# Fitting a minibinder to a glyoxalase loop and helix

A leucine on a loop of the target, a glyoxalase from Alphaproteobacteria, lies among side chains from two helices of our 79-residue minibinder. All structures and outcomes here are computed: each effect is judged from how a model rates the predicted interface, and nothing is measured in the lab.

Target sequence: MQFDHIGVVVKTLRRGRDLLGPPLRIRAWTREWEDPVNKVHVQFGHDASGVCYELIAPLGEESPVALALKQKSRILNHVAYLVEDLAAERERLRDAHCLPIAEPNPAVAYGGRPIQFFMSPLSLIIELIEAPGHKHQILPEG

Starting binder: MTLEEGVEKLRRGNLSLEETVEAVKENREELEISDEELAEFLKLAERARGQGSFALMMVRAEFARLYFSAKDKEEEKKR

Backbone model:
Amino acid sequence: MQFDHIGVVVKTLRRGRDLLGPPLRIRAWTREWEDPVNKVHVQFGHDASGVCYELIAPLGEESPVALALKQKSRILNHVAYLVEDLAAERERLRDAHCLPIAEPNPAVAYGGRPIQFFMSPLSLIIELIEAPGHKHQILPEG
Amino acid sequence: MTLEEGVEKLRRGNLSLEETVEAVKENREELEISDEELAEFLKLAERARGQGSFALMMVRAEFARLYFSAKDKEEEKKR
Repeated sequence: MQFDHIGVVVKTLRRGRDLLGPPLRIRAWTREWEDPVNKVHVQFGHDASGVCYELIAPLGEESPVALALKQKSRILNHVAYLVEDLAAERERLRDAHCLPIAEPNPAVAYGGRPIQFFMSPLSLIIELIEAPGHKHQILPEG
Repeated sequence: MTLEEGVEKLRRGNLSLEETVEAVKENREELEISDEELAEFLKLAERARGQGSFALMMVRAEFARLYFSAKDKEEEKKR
């Protein structure tokens, strides 16, 4: 497995960039992605150590994402890893007592490659992404 | 449905939003959740209706958390 990102729920992508970027020294970001299946906007940036963060914003104000923001729950939402074989890693997570909380679905930010979310017994959400070797395309600052 | 049946449907990817709500409501005593906790869950589930797969994932995540929390409480009571 290769670490891909930490998912952070934000009210809007602009607000996420403005409030998360400076404290983590994230100076440049990918394009914004609109994911109509997941009904979210997403955007990625790397801190100075190369740790990738995914901003996740709701498409509408009535979503449970907006409720979570209001209640300040699950803002630090999940960790995500690239895998070569989603089925094999799903079985390994099952043996580690994680529960799948979504079916595999295509993710626009990964070229339509499948992702799947799991809940660990420690209430940490883990995302597996079957896009080995994926690299986020950070846009130039200027 | 029973709590274990709900979790098994979750493992198979066969647990709909409505079934997730049913699993929590019908098993609230085993889950040891208060009226307030149930109300917050139902509010989350209602807001997820028609809101895409990330929203559904969040509701299922809350069901899974309640299940794991209940199992932790059971283990504590055996001591």

That leucine is the target's Leu99, and the binder meets it with Val7, Leu10 and Arg11 of helix 1 and Tyr67 and Phe68 of helix 4. Helix 4 also reaches the target's Asn38, Ile101 and Met119, while helix 3 rests against the target helix bearing Pro64 and Leu67. Every edit is made in the binder, and each design is compared with the parent sequence, the best found so far.

## 1. Leu10Lys and Ala55Ser

With Leu10Lys and Ala55Ser, computed binding goes down sharply, and the parent sequence stays. In the parent, Leu10 packs against the target's Leu99 and Ala55 against its Pro64. Both edits bring polar groups to nonpolar contacts, a plausible cost, but the model cannot place this variant reliably, so its contacts are unknown.

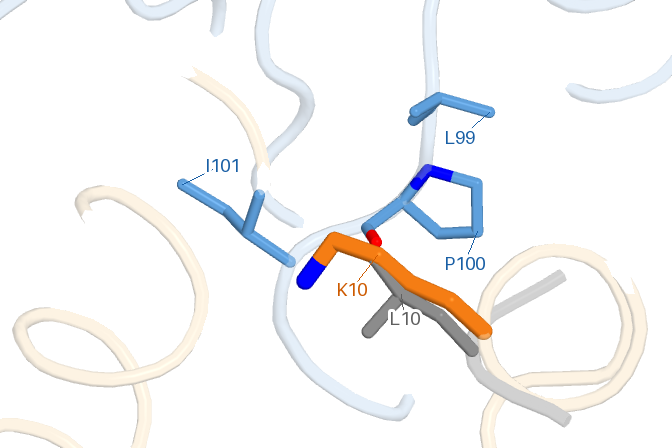
Leu10Lys beside the target's Leu99, Pro100 and Ile101, with the old side chain gray, the new one orange and target residues blue. Throughout, dashed lines are the polar contacts of just the one model drawn; the description keeps to bonds found in a majority of the models.

## 2. Ala48Asp, Arg60Asn and Ala61Val

Ala48Asp, Arg60Asn and Ala61Val give a large predicted loss and are dropped. No trustworthy complex emerges. The parent's Ala48 touches the target's Pro64, Arg60 lies on its Ile101, and Ala61 grazes its Ile101, Met119 and Ile125. A charge beside proline could be costly, as could a branched valine in a tight space.

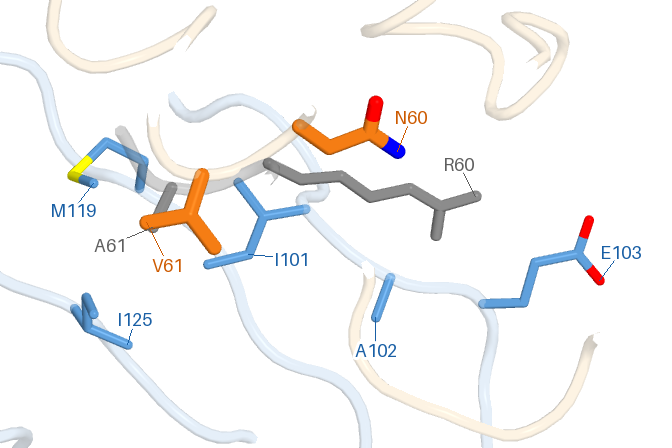
Ala61Val and Arg60Asn near the target's Ile101, Ala102, Met119 and Ile125.

## 3. Arg60Asn

Arg60Asn alone scores above the parent sequence and is carried forward. Arginine only packed against the target's Ile101; asparagine keeps that contact and hydrogen-bonds to the same residue's backbone. A short amide seems well suited to this exposed stretch of main chain. The loss in design 2 therefore probably involves one or both alanine replacements.

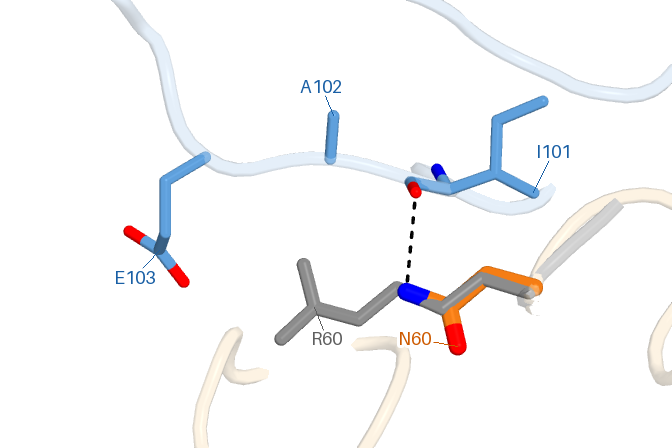
Arg60Asn beside the target's Ile101, Ala102 and Glu103.

## 4. Arg11Glu and Gly52Leu

The predicted effect of Arg11Glu with Gly52Leu is strongly negative, so neither is kept. The parent's Arg11 rests on the target's Leu99, and Gly52 sits in a binder loop that skims target residues Val37 to Lys39. Leucine might crowd that loop or restrict its backbone, though the variant's placement is too uncertain to check.

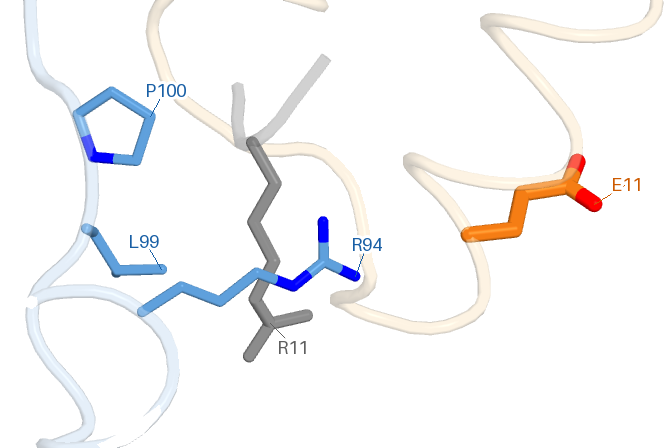
Arg11Glu near the target's Arg94, Leu99 and Pro100, with the variant overlaid on the parent's pose.

## 5. Arg28Lys, Met58Leu and Glu62Phe

Combining Arg28Lys, Met58Leu and Glu62Phe makes the design more likely to bind, by the model, and it becomes the parent sequence. Leu58 keeps methionine's contacts with the target's Pro64 and Val65 and adds its Ala68 and Leu76. The binder's Glu62 had no stable partner, whereas Phe62 lies against the target's Ser73 and Ile75. Position 28 stays off the interface. Wider nonpolar coverage is the likely explanation, but no single edit can take the credit.

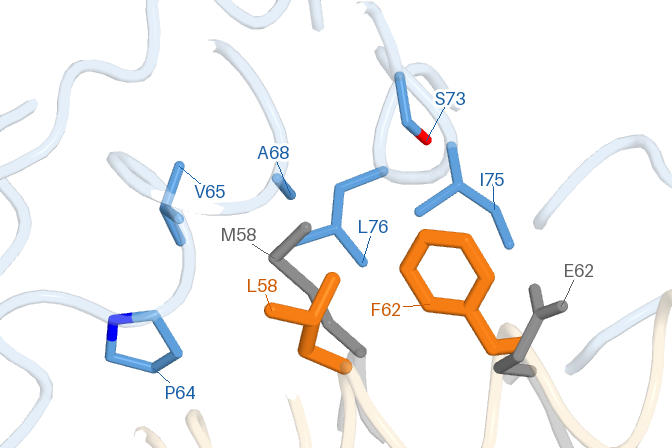
Met58Leu and Glu62Phe among the target's Pro64, Val65, Ala68, Ser73, Ile75 and Leu76.

## 6. Lys71Leu

Lys71Leu leaves computed binding essentially unchanged and is not adopted. Neither side chain at this helix 4 position makes lasting contact with the target, so the added hydrophobic surface has nothing there to cover.

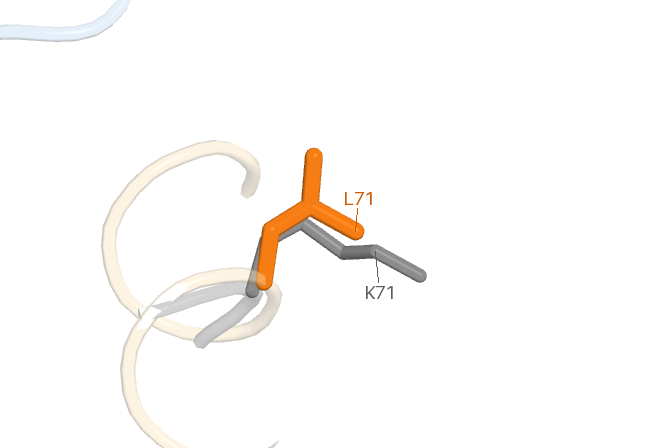
Lys71Leu, with no target residue near enough to draw.

## 7. Leu10Gln and Arg11Glu

Leu10Gln with Arg11Glu scores below the parent sequence, which stands. Both positions still touch the target's Leu99. Gln10 adds a hydrogen bond to the backbone of its Pro100, and Glu11 gains a salt bridge and a backbone hydrogen bond with its Arg94. Elsewhere, the binder's Gln51 and Phe54 lose hydrogen bonds. The new polar pairs may not repay the cost of shedding water. Since Glu11 docks here, Gly52Leu becomes the stronger suspect in design 4.

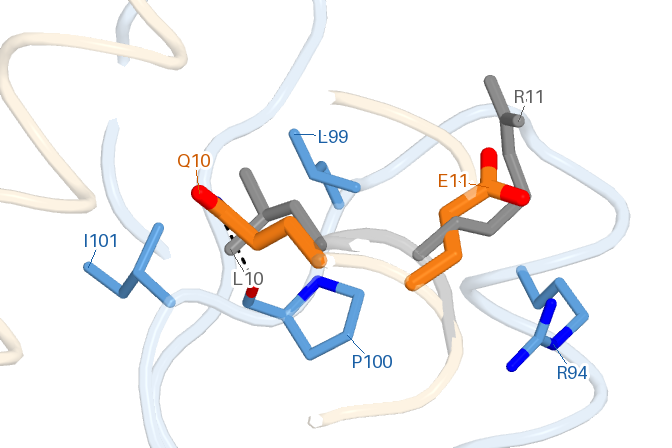
Arg11Glu and Leu10Gln beside the target's Arg94, Leu99 and Pro100.

## 8. Leu10Asn and Phe62Val

Leu10Asn and Phe62Val bring a steep predicted loss and are discarded. Asn10 hydrogen-bonds to the backbone of the target's Pro100 but gives up leucine's packing on Leu99. Val62 hardly reaches the target's Ile75, where phenylalanine covered both Ser73 and Ile75. The binder's Arg47 also ends up near the like-charged Lys70 of the target. Thinner packing at both edited sites probably outweighs the new bond.

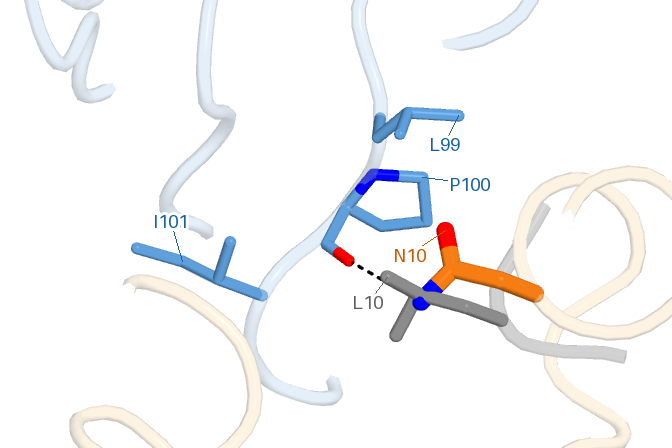
Leu10Asn next to the target's Leu99, Pro100 and Ile101.

## 9. Glu40Arg, Leu44Ile and Phe68Asp

Computed binding goes far down with Glu40Arg, Leu44Ile and Phe68Asp; the parent sequence is retained. In it, Glu40 meets the target's Gln71, Leu44 its Leu67 and Ala68, and Phe68 its Leu99, Met119, Ser120 and Pro121. A small charged aspartate is a poor chemical match for that last, largely nonpolar patch, but with no dependable pose the edits cannot be separated.

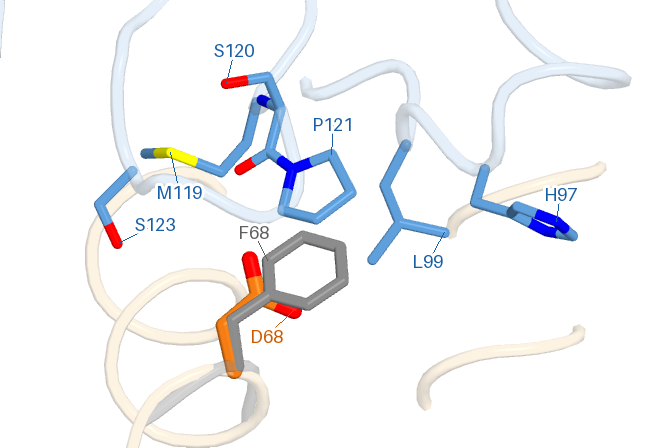
Phe68Asp near the target's Leu99, Met119 and Pro121, with the variant superimposed on the parent's pose.

## 10. Arg11Gln, Asn60Ala and Phe68Tyr

For Arg11Gln, Asn60Ala and Phe68Tyr the predicted effect is negative, and all are left behind. Gln11 keeps the target's Leu99, touches its Arg94 and bonds to its Cys98 backbone. Tyr68 preserves phenylalanine's packing and bonds to the target's His97 backbone. Ala60 still touches the target's Ile101 but cannot make asparagine's hydrogen bond. Design 3 makes that a reasonable suspect, although the binder's Glu40, Gln51 and Phe54 lose hydrogen bonds too.

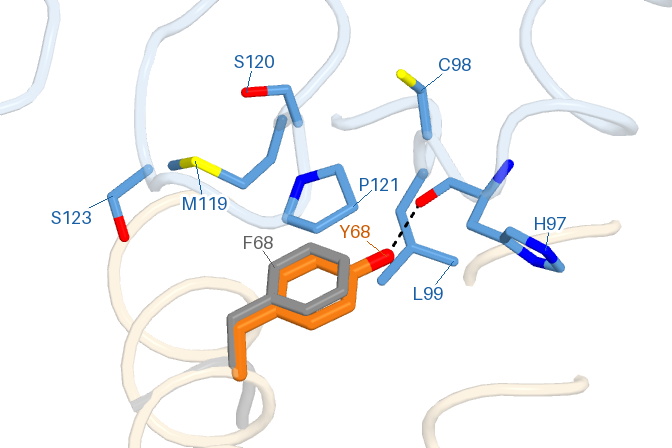
Phe68Tyr among the target's His97, Leu99, Met119 and Pro121.

## 11. Ser53Asn

Ser53Asn scores about level with the parent sequence, which remains in place. Serine and asparagine both merely brush the target's Asn38 and Asn105. The binder's Gln51 and Phe54 again lose their hydrogen bonds, suggesting that these bonds explain little of the declines in designs 7 and 10.

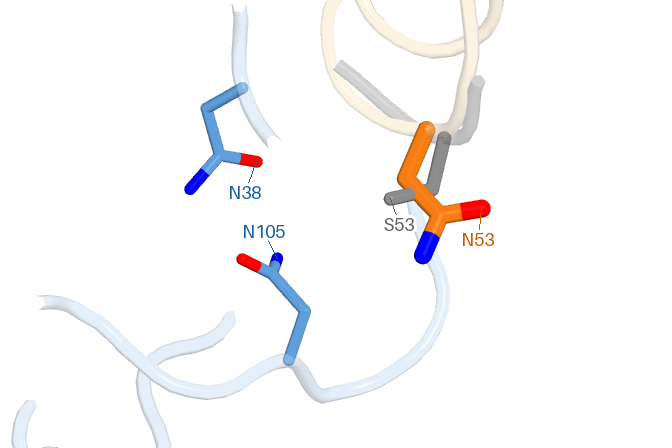
Ser53Asn near the target's Asn38 and Asn105.

## 12. Leu10Ile and Glu40Val

With Leu10Ile and Glu40Val the design is much less likely to bind, by the model, and is set aside. Ile10 packs against the target's Pro100 instead of Leu99. Val40 scarcely meets the target's Gln71, losing glutamate's packing and backbone hydrogen bond. Isoleucine is as hydrophobic as leucine, so any cost at position 10 would presumably come from branching closer to the backbone.

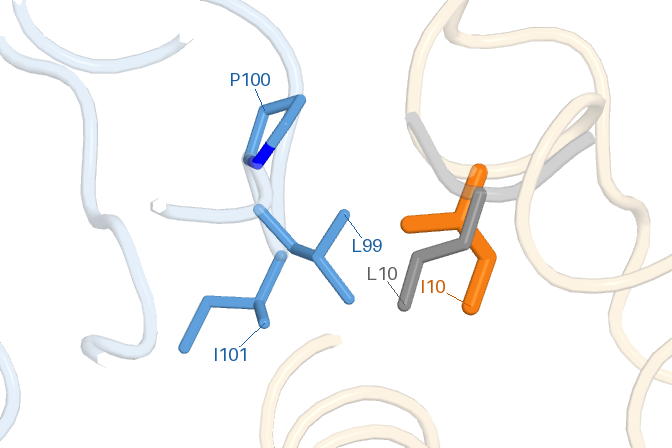
Leu10Ile beside the target's Leu99, Pro100 and Ile101.

## 13. Arg12Lys

Arg12Lys has a neutral predicted effect and is not carried forward. Although it neighbors the binder's Arg11, position 12 has no regular target partner before or after, and the edit preserves its charge.

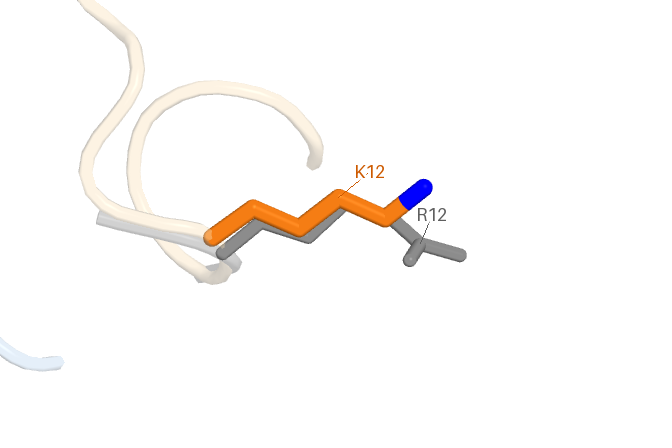
Arg12Lys, with no target residue within drawing range.

## 14. Leu10Ile and Gln51Asn

Leu10Ile paired with Gln51Asn scores far below the parent sequence, so nothing is kept. Ile10 now only grazes the target's Leu99 and Pro100. The shorter Asn51 loses glutamine's hydrogen bond to the target's Glu62 backbone and most of its contact with the target's Lys39. That bond looked dispensable in design 11, and both Ile10 designs fare badly, so suspicion leans toward the isoleucine.

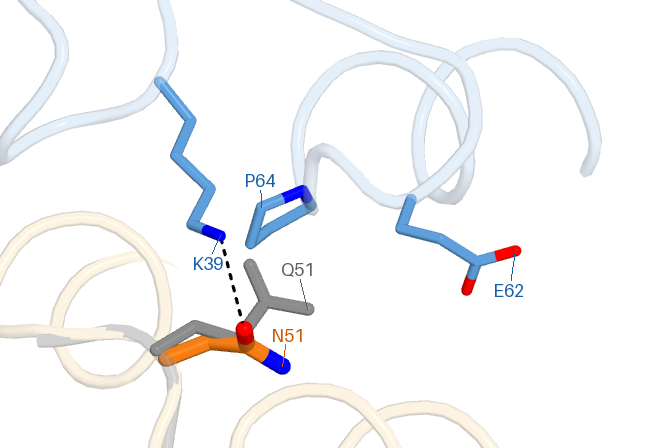
Gln51Asn near the target's Lys39, Glu62 and Pro64.

## 15. Arg47Met

Arg47Met gives a predicted loss, and arginine stays. Arg47 hydrogen-bonds to the backbone of the target's Glu61 and packs along its Glu62, Pro64 and Leu67. Methionine touches only the target's Leu67 and Lys70, while the binder's Glu40 and Leu44 lose contacts too. This lone edit suggests that helix 3 benefits from a long side chain with a hydrogen-bonding tip.

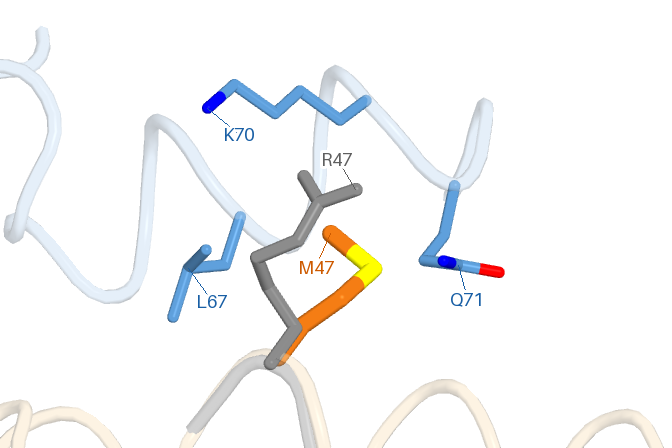
Arg47Met beside the target's Leu67, Lys70 and Gln71, with the parent binder overlaid on the new pose.

## 16. Phe54Leu and Leu56Thr

Computed binding goes up with Phe54Leu and Leu56Thr, making this the new parent sequence. Phe54 contacted the target's Asn38, Val40 and Leu76; Leu54 gives up a backbone hydrogen bond to Asn38 and packs against the target's Asn38, Lys39 and Pro64. Position 56 stays clear of the target. Elsewhere, the binder's Met57 gains the target's Pro64, Leu58 gains its Leu67 and Arg47 bonds to its Gln71, though Leu44 loses some packing. The smaller Leu54 may let the binder settle differently, but Thr56 could contribute indirectly.

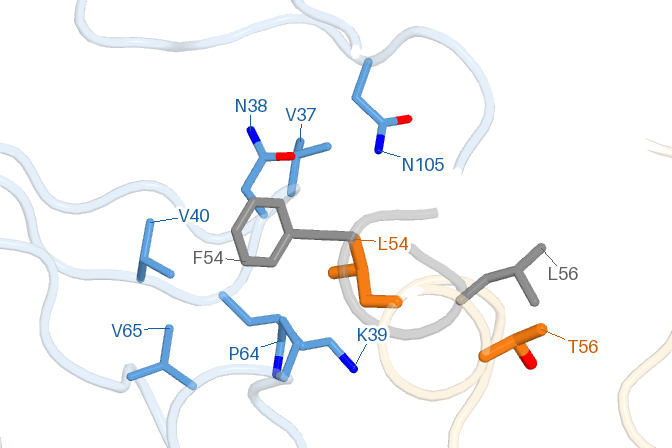
Phe54Leu and Leu56Thr, with the target's Asn38, Lys39, Val40 and Pro64.

## 17. Met57Phe, Ala61Glu and Phe68Ile

The predicted effect of Met57Phe, Ala61Glu and Phe68Ile is heavily negative, and the parent sequence holds. The variant has no reliable placement. In the parent, flexible Met57 spans the target's Pro64, Ile101 and Ala102, Ala61 sits against its Ile101, and Phe68 covers its Leu99 and Met119 to Pro121. A rigid ring, a buried charge or a lost aromatic face could each spoil that fit.

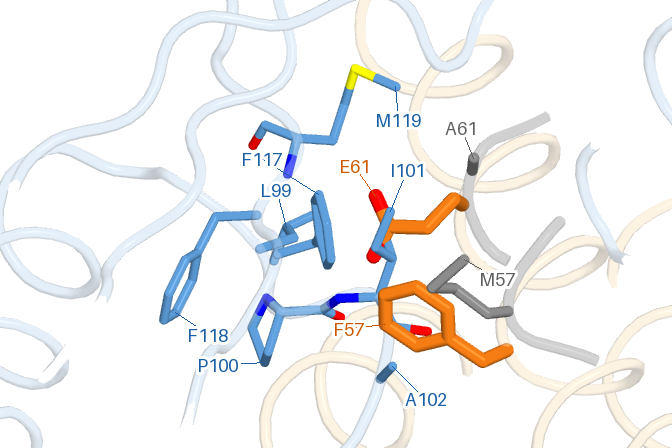
Met57Phe and Ala61Glu near the target's Ile101, Ala102 and Phe117, with the variant placed on the parent's pose.

## 18. Phe62Thr, Tyr67Phe and Phe68Tyr

Phe62Thr, Tyr67Phe and Phe68Tyr produce a large predicted loss and are not kept. Phe62 packed against the target's Gln71 and Ile75, whereas threonine only skims Ile75. Phe67 largely loses tyrosine's contact with the target's Leu99. Tyr68 again bonds to the target's His97 backbone but no longer packs on its Met119. As in design 8, reduced packing probably outweighs an added hydrogen bond.

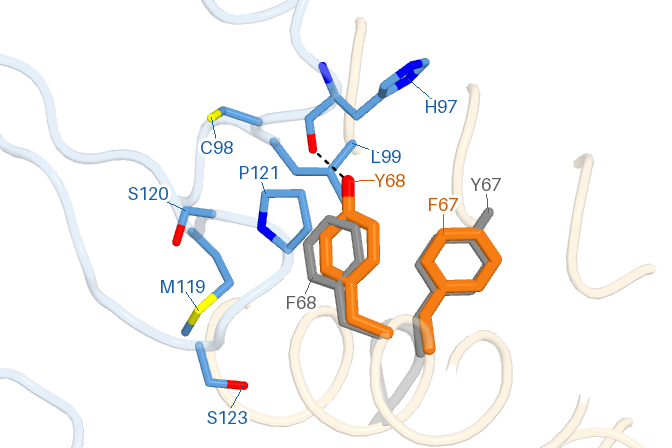
Phe68Tyr and Tyr67Phe beside the target's His97, Leu99, Met119 and Pro121.

## What this target wants

Design 16 is the best overall, scoring far above the start with a confidently predicted interface. It carries Arg28Lys, Phe54Leu, Leu56Thr, Met58Leu, Arg60Asn and Glu62Phe.

Final binder: MTLEEGVEKLRRGNLSLEETVEAVKENKEELEISDEELAEFLKLAERARGQGSLATMLVNAFFARLYFSAKDKEEEKKR

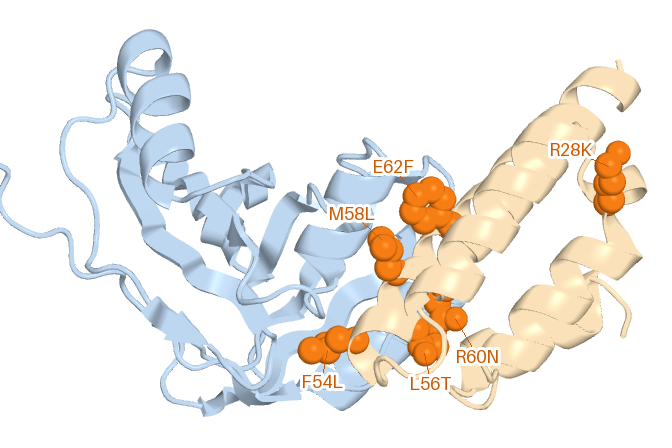
The final complex, with the target pale blue, the binder pale orange and side chains that differ from the start as orange spheres.

The predictions favor close, mostly nonpolar packing around the target's Leu99, supplied by the binder's Val7, Leu10, the stem of Arg11, Tyr67 and Phe68, whose ring also covers the target's Met119 to Pro121. Every design replacing Leu10 or Phe68 scores lower, though other edits always come along.

Along helix 4, they favor leucines at 54 and 58 against the target's Pro64 to Ala68 helix, a large ring at 62 over its Ile75, and flexible Met57 and small Ala61 against its Ile101. These preferences also rest on grouped edits. The firmest evidence concerns two polar binder residues tested alone: Asn60, which bonds to the target's Ile101 backbone, and Arg47, which ends up bonded to its Gln71.

The model argues against putting charges on the nonpolar patches, shrinking position 62, enlarging Gly52 or Ala61, and trading packing for extra hydrogen bonds. The edits tried at peripheral binder positions 12, 53 and 71 make little predicted difference.